The target is molybdopterin-guanine dinucleotide biosynthesis protein A from Armatimonas, or possibly one domain of it. Its binding site combines an exposed stretch of β-strands with a neighbouring helix, and the starting design was a 65-residue minibinder.

Target sequence: MKIAILAGGKSSRFGRDKAEIFLPLVVEACRPAGLPIVVVGRTSLSSITSDVTFLPDALPGQGPLGGIVTLFREVSEPVLLLACDLPDLRYDAIAWLLETWQAHSEESGLVVARTDEGNICLEPLFAIYTPACLELAEDMLRGGKRSMHHLLERMGVAKILLPDSMIPQLRNVNTPDPP

Starting binder sequence: MKKYKVKDIIYIYENGKLIGLLIQTEKGFLKFENLDLPDDPEEAKKYLESKKDEFLKKVLEKLNQ

Folding the sequences together gives this model.
């Protein structure tokens, strides 16, 4: 099993690259797992000098789905997939997902869900994907579809509820929390 | 009596143990947690699958109140 962090796409703004700020934090949260770490969508990062494989994006401009195709063209095992913009992520959330995956290891994947005002929100970039997703993802791209939720539906993944104590760890930079 | 379709069935874990389900319908969701389930996750999942229709019936009864 590997850990992969999607760091491609147009996250930068004038004078700033969000991946330069947040990717090191996510990588450090992952290190205690002792698993190989792959960063998808970049060739390097100046603040990360060892124990990370960089995989350039083979399908630029295709969003996270392009990153998944890029990853699974090179990797033939289950992967814990993460967004790069999770500044509050800690290892205990990663350990929880890895531990829970052991109970679902025969499934095509495992996605985390949380409640939001009577609805369920899935976290496609805090989930476990298996190589079975590659053919589905490539078919979706050929059909002009990019939705990660659609991919998860087609895969028929198992769904698990995020513990309330871990909700703050999945806050990303686009969340308008602090004034 | 209204009929609601189940949208999702979501597992609930606490301290590495499967303790229940969340069942989402088009009208909302219900949690069934702190169930007395086997400690082994495979046995616990098997038990919940065997009771799936019973849980769905309870959801429909609650939502139709």
């Amino acid at each position: 099993m590997k850990i992969a962090i999607l760091a491609g796409g147009k996250s930068s703004r004038f004078g700033r690259d969000k991946a330069e700020i947040f990717l090191p934090l996510v990588v450090e949260a992952c290190r205690p797992a002792g698993l190989p770490i792959v960063v998808v969508g970049r060739t390097s990062l100046s603040s990360i000098t060892s124990d990370v494989t960089f995989l350039p994006d083979a399908l630029p401009g295709q969003g996270p789905l392009g990153g998944i195709v890029t990853l699974f063209r090179e990797v033939s095992e289950p992967v814990l997939l993460l967004a790069c913009d999770l500044p509050d992520l800690r290892y205990d959330a990663i350990a929880w997902l890895l531990e829970t995956w052991q109970a679902h290891s025969e499934e095509s994947g495992l996605v985390v869900a949380r409640t939001d005002e009577g609805n369920i929100c899935l976290e496609p970039l805090f989930a476990i994907y298996t190589p079975a997703c590659l053919e589905l993802a490539e078919d979706m791209l050929r059909g002009g579809k990019r939705s990660m939720h659609h991919l998860l539906e087609r895969m028929g993944v198992a769904k698990i509820l995020l513990p309330d104590s871990m909700i703050p760890q999945l806050r990303n930079v686009n969340t308008p929390d602090p004034p | 009596m209204k009929k609601y379709k189940v949208k999702d069935i979501i597992y609930i874990y606490e301290n590495g143990k499967l303790i229940g389900l969340l069942i989402q319908t088009e009208k909302g969701f219900l949690k069934f947690e702190n169930l007395d389930l086997p400690d082994d996750p495979e046995e616990a999942k098997k038990y919940l699958e065997s009771k799936k229709d019973e849980f769905l019936k309870k959801v429909l009864e609650k939502l139709n109140q």

All structures and changes in binding described here were predicted by computation, and none was confirmed by measurement.

The binder's first strand paired with the target's strand at Lys159 to Leu161. On one side lay the target's Ala113, Thr115 and Ile120, and on the other its Thr100, Ala103 and His104. Each trial altered the best design so far, called the parent sequence.

## Trial 1: I12F and L22M

The binder's Ile12 and Leu22 both packed against target Leu161, and Leu22 also met target Ile120. The pair I12F and L22M was predicted to be strongly affinity-reducing.

No reliable pose emerged. A bulky ring or a longer, flexible chain may have fitted poorly around target Leu161.

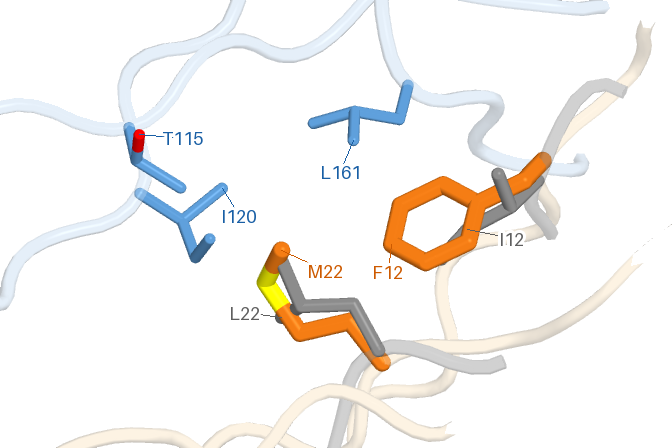
L22M and I12F beside target Thr115, Ile120 and Leu161, with old side chains gray, new ones orange and target residues blue. Throughout, dashed lines are the polar contacts of just the one model drawn; some don't hold up in repeat predictions, and the text doesn't count them.

## Trial 2: Y13H, P41F and K45L

Binder Tyr13 lay against target Thr100, Ala103, His104 and Ile160, and hydrogen-bonded to His104. Binder Pro41 touched target Ala103, whose backbone accepted a hydrogen bond from binder Lys45. With Y13H, P41F and K45L, the binder was expected to bind about as before.

His13 kept only the target Thr100 contact and the hydrogen bond, while Phe41 covered target Ala103 and His104. Leu45 made no lasting contact, and binder Leu22 lost target Leu161. The new phenyl ring may have offset these losses. The parent sequence was retained.

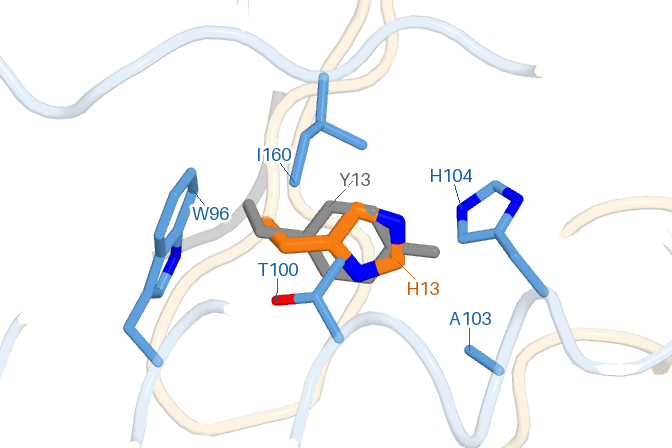
Y13H beside target Trp96, Thr100, Ala103, His104 and Ile160.

## Trial 3: I9L and I10F

Binder Ile9 only grazed target Lys159, whereas Ile10 nestled among target Ala113, Ile120, Lys159, Ile160 and Leu161. The substitutions I9L and I10F were made, and the computed outcome was a steep decline in binding.

The complex could not be modelled confidently. Phenylalanine may have overfilled the space, and both substitutions removed β-branched residues, which favor strands.

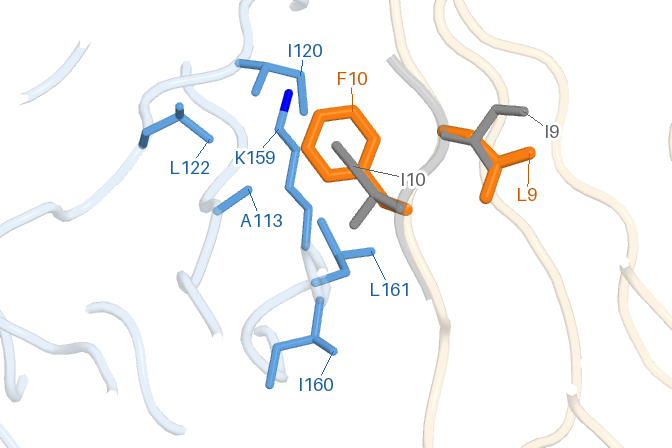
I10F and I9L near target Ala113, Ile120 and Lys159 to Leu161.

## Trial 4: Y13P and Q24F

Binder Tyr13 leaned on the target's helix, and binder Gln24 on target Ile120. Together, Y13P and Q24F were expected to weaken the complex.

The pose became uncertain. Proline lacks both the aromatic ring and a backbone NH, so it plausibly disturbed the binding strand, although Phe24 may have contributed.

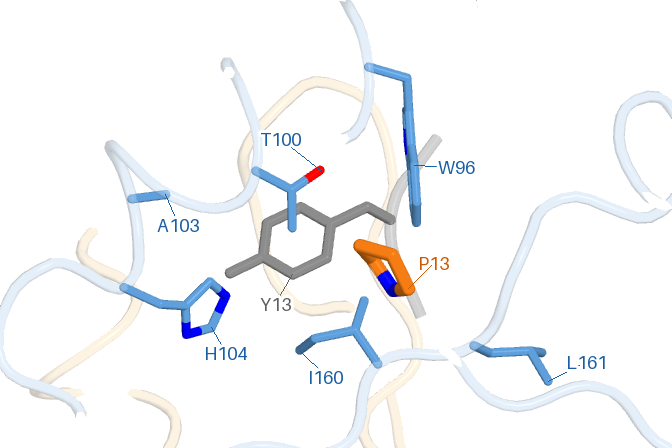
Y13P near target Trp96, Thr100, Ala103, His104 and Ile160.

## Trial 5: D8E, Q24I and K45M

Binder Asp8 formed a salt bridge with target Lys159, Gln24 touched target Ile120, and Lys45 bonded to the target's Ala103 backbone. For the D8E, Q24I and K45M variant, the predicted verdict was highly detrimental.

No dependable pose was found. Glutamate preserved the charge but lengthened the reach, while the other substitutions removed polar groups; any of these could have mattered.

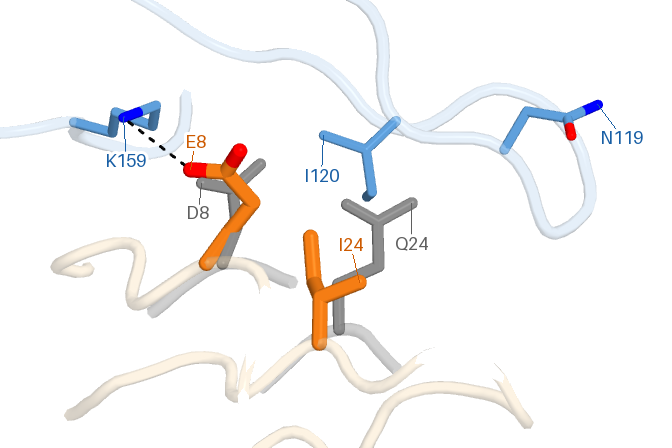
D8E and Q24I beside target Asn119, Ile120 and Lys159.

## Trial 6: I10V and I12R

Binder Ile10 and Ile12 flanked target Leu161, with Ile10 also reaching target Ala113 and Ile120. The combination of I10V and I12R was modelled as affinity-reducing.

The binder's placement was unclear. Valine may have underfilled its niche, or arginine may have brought an unwelcome charge to a hydrophobic surface.

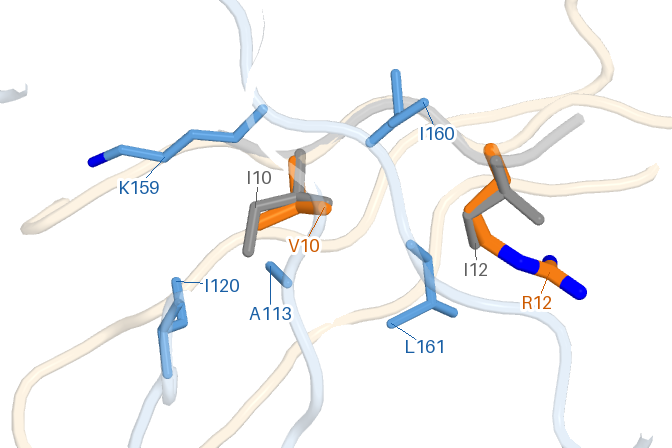
I10V and I12R near target Ala113, Ile120 and Lys159 to Leu161.

## Trial 7: D8R and Y13Q

Binder Asp8 paired with target Lys159, and Tyr13 hydrogen-bonded to target His104. With D8R and Y13Q, the binder was predicted to bind far less avidly.

There was no trustworthy pose. Arginine presumably turned attraction to the lysine into repulsion, while glutamine lacked the flat ring shared by tyrosine and histidine.

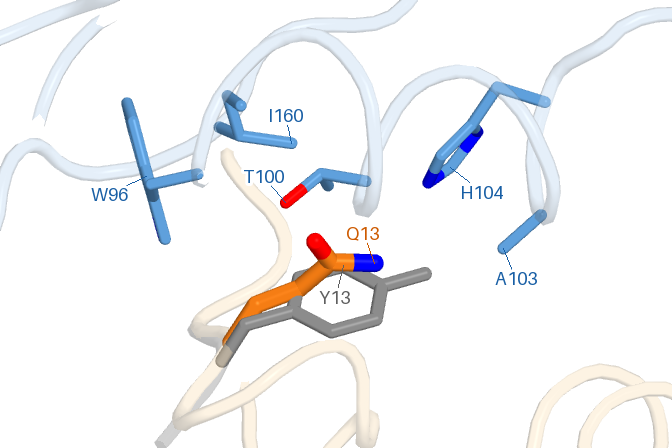
Y13Q, laid onto the parent's pose, near target Thr100, Ala103, His104 and Ile160.

## Trial 8: F29Y and K58Q

Binder Phe29 rested on target Thr115, Gly118 and Ile120, while Lys58 had no lasting target contact. After F29Y and K58Q, the computed outcome for binding was an improvement, and this variant became the parent sequence.

Tyr29 kept target Gly118 and Ile120 but not Thr115, and Gln58 stayed off the interface. A hydroxyl might suit this partly polar edge, but the contacts did not explain the gain.

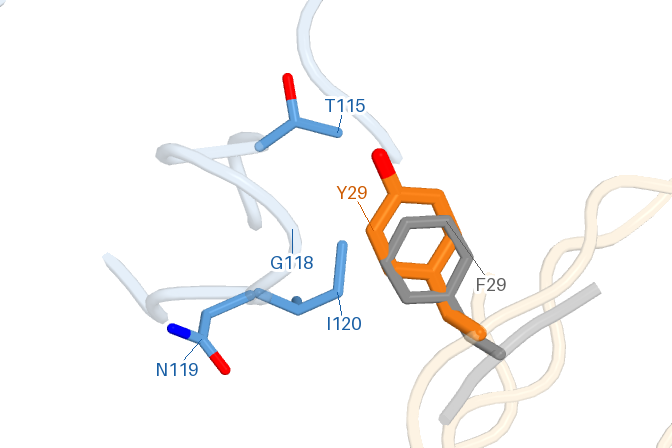
F29Y beside target Thr115, Gly118, Asn119 and Ile120.

## Trial 9: I12V, L22D and E42P

Binder Ile12 and Leu22 covered target Leu161, Leu22 also met target Ile120, and Glu42 brushed target Ala103. The set I12V, L22D and E42P was expected to weaken the complex severely.

No convincing pose remained. Placing aspartate against hydrophobic side chains was the likeliest cost, though proline could also have altered the binder's helix.

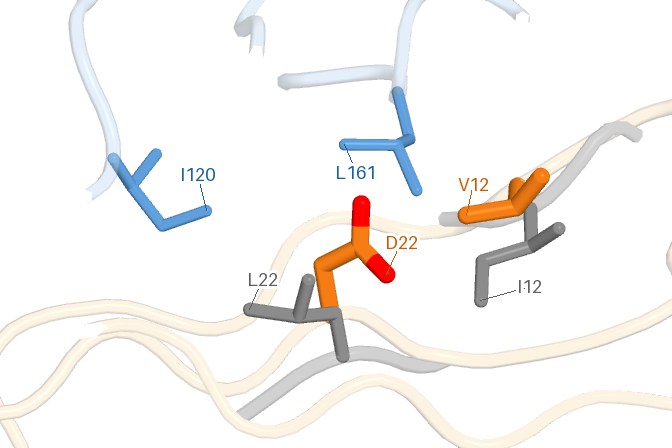
L22D and I12V, laid onto the parent's pose, near target Ile120 and Leu161.

## Trial 10: I10N and P41F

Binder Ile10 sat in the target's hydrophobic patch, and Pro41 against target Ala103. The I10N and P41F variant was predicted to be very detrimental to binding.

The pose was again unresolved. Because Phe41 had been tolerated in trial 2, suspicion fell on the polar asparagine. Together with trials 3 and 6, this suggested that position 10 needed isoleucine's shape as well as its hydrophobicity.

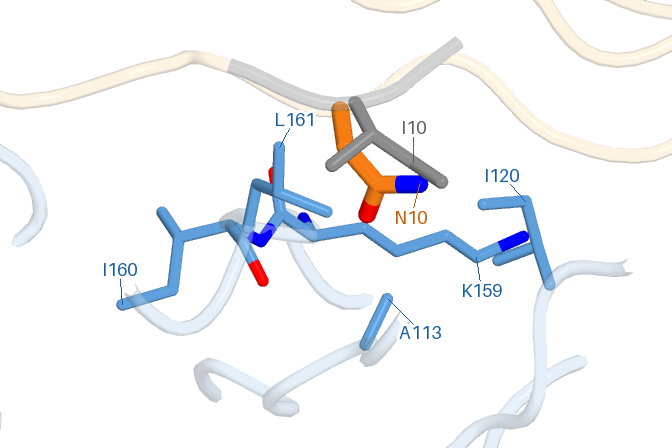
I10N, laid onto the parent's pose, near target Ala113, Ile120 and Lys159 to Leu161.

## Trial 11: Y11L and Y29L

Binder Tyr11 packed against target His104 and made backbone hydrogen bonds with target Lys159 and Leu161. Binder Tyr29 lay over target Gly118 and Ile120. Y11L with Y29L was computed to be sharply affinity-reducing.

Leu11 kept the backbone bonds but lost target His104, and binder Lys45 lost its bond to target Ala103. Leu29 touched the same residues as before. Strand pairing alone seemed insufficient, and one or both rings probably offered a broader packing surface.

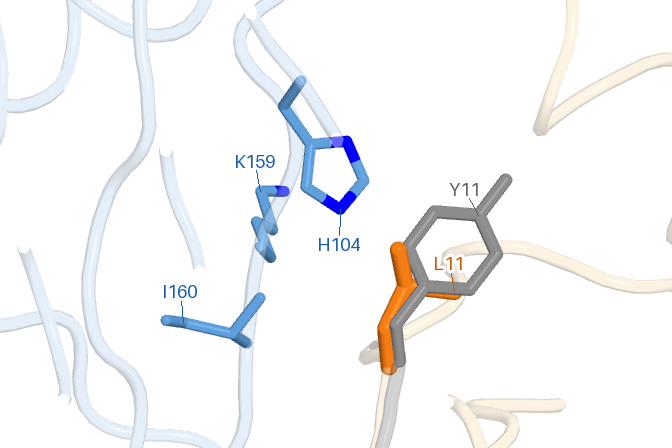
Y11L beside target His104, Lys159 and Ile160.

## Trial 12: I12A and G16T

Binder Ile12 touched target Leu161, and Gly16, in a loop, skimmed target Glu99. With I12A and G16T, the binder was expected to bind less avidly.

Ala12 still met target Leu161, Thr16 reached target Ala103, and binder Lys31 gained a salt bridge with target Asp164. However, binder Ile10 lost target Ile120, and Tyr11 lost both target His104 and its backbone bond to target Lys159. Those losses, or strain from replacing a flexible loop glycine, might have outweighed the gains.

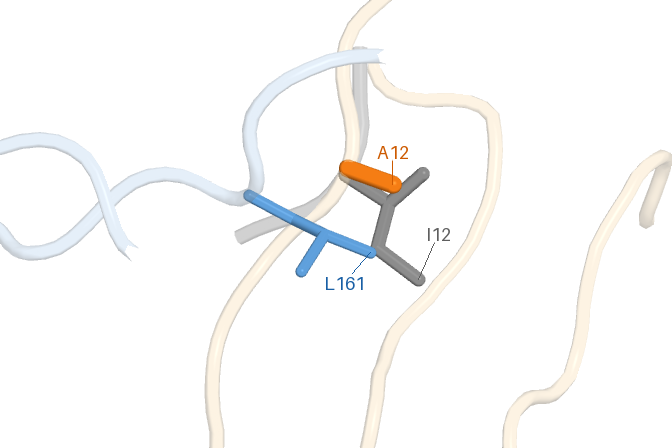
I12A beside target Leu161.

## Trial 13: I12A, N15K and K45R

Binder Ile12 touched target Leu161, Asn15 grazed target Glu99, and Lys45 bonded to target Ala103. I12A, N15K and K45R brought a predicted improvement in binding and were carried forward.

Ala12 kept target Leu161, Lys15 barely reached target Glu99, and Arg45 only brushed target His104. Binder Tyr13 gained a backbone hydrogen bond to target Trp96. The Lys31 salt bridge and the Ile10 and Tyr11 losses from trial 12 all recurred, suggesting that alanine let the binder settle differently. The opposite outcome therefore probably came from the accompanying substitutions, perhaps from keeping Gly16 or placing positive charge near target Glu99.

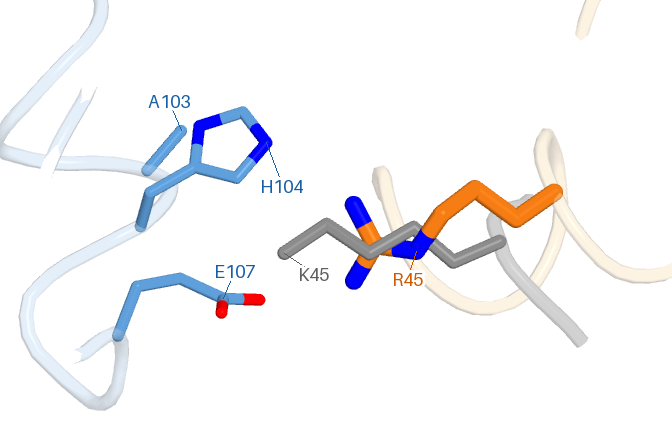
K45R near target Ala103, His104 and Glu107.

## Trial 14: Q24E and L30V

Binder Gln24 packed against target Ile120, while Leu30 made no persistent target contact. Q24E with L30V was expected to strengthen the complex, and the variant became the parent sequence.

Glu24 still touched target Ile120, and Val30 remained off the interface, so the contacts offered no explanation. Valine's preference for strands may have steadied the binder.

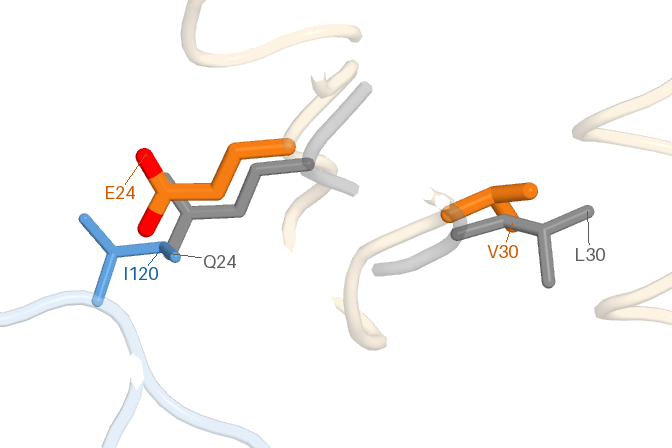
Q24E and L30V, shown with target Ile120.

## Trial 15: L21F, T25V and N34G

None of the binder's Leu21, Thr25 or Asn34 touched the target consistently. For the L21F, T25V and N34G variant, the computed verdict on binding was strongly detrimental.

Their replacements also stayed clear of the target, and binder Ile10 even regained target Ile120. The contacts did not account for the decline, which may have arisen within the binder's own fold.

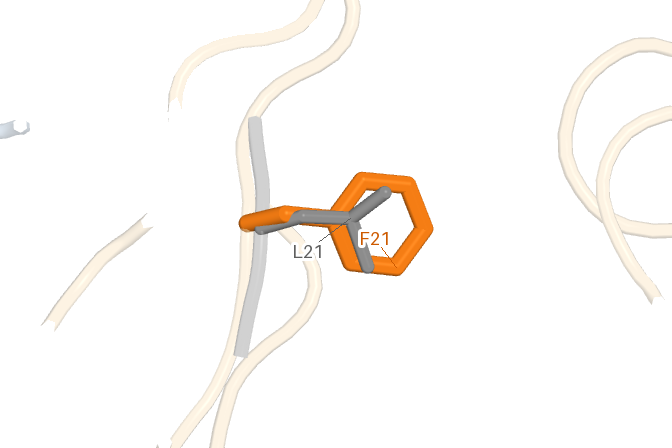
L21F, with no target residue close enough to be drawn.

## The resulting design

The best design came from trial 14 and carried I12A, N15K, Q24E, F29Y, L30V, K45R and K58Q. It was predicted to bind far better than the start, with a confidently modelled interface.

Final binder sequence: MKKYKVKDIIYAYEKGKLIGLLIETEKGYVKFENLDLPDDPEEARKYLESKKDEFLKQVLEKLNQ

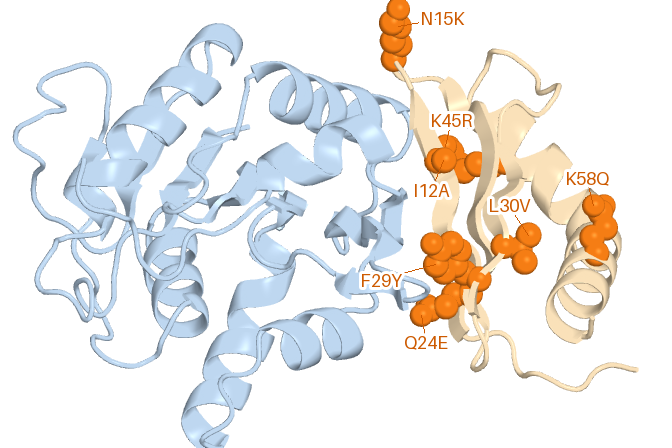
The whole final complex, with the target pale blue, the binder pale orange and side chains that differ from the start as orange spheres.

In the final model, binder Tyr11 again packed against target His104. Binder Arg45 also packed there and bonded to the target's Ala103 backbone, while Tyr29 spanned target Thr115 and Gly118 to Ile120.

Since substitutions always came in groups, individual preferences remain inferences. The predictions favored a binder strand paired with target Leu161, with isoleucine at position 10 and leucine at 22 covering the hydrophobic patch, and a compact nonpolar residue at 12. They favored aromatic rings at binder positions 11 and 13 against the target's helix and His104, and at 29 over target Gly118 and Ile120. Around this core, they favored binder Asp8 opposite target Lys159, Lys31 opposite target Asp164, glutamate or glutamine at 24, and a long basic side chain at 45.

The predictions disfavored variants with extra bulk or polarity at binder positions 10, 12 and 22, proline in the pairing strand, or positive charge facing target Lys159. They also argued against treating binder positions outside the interface as free to change.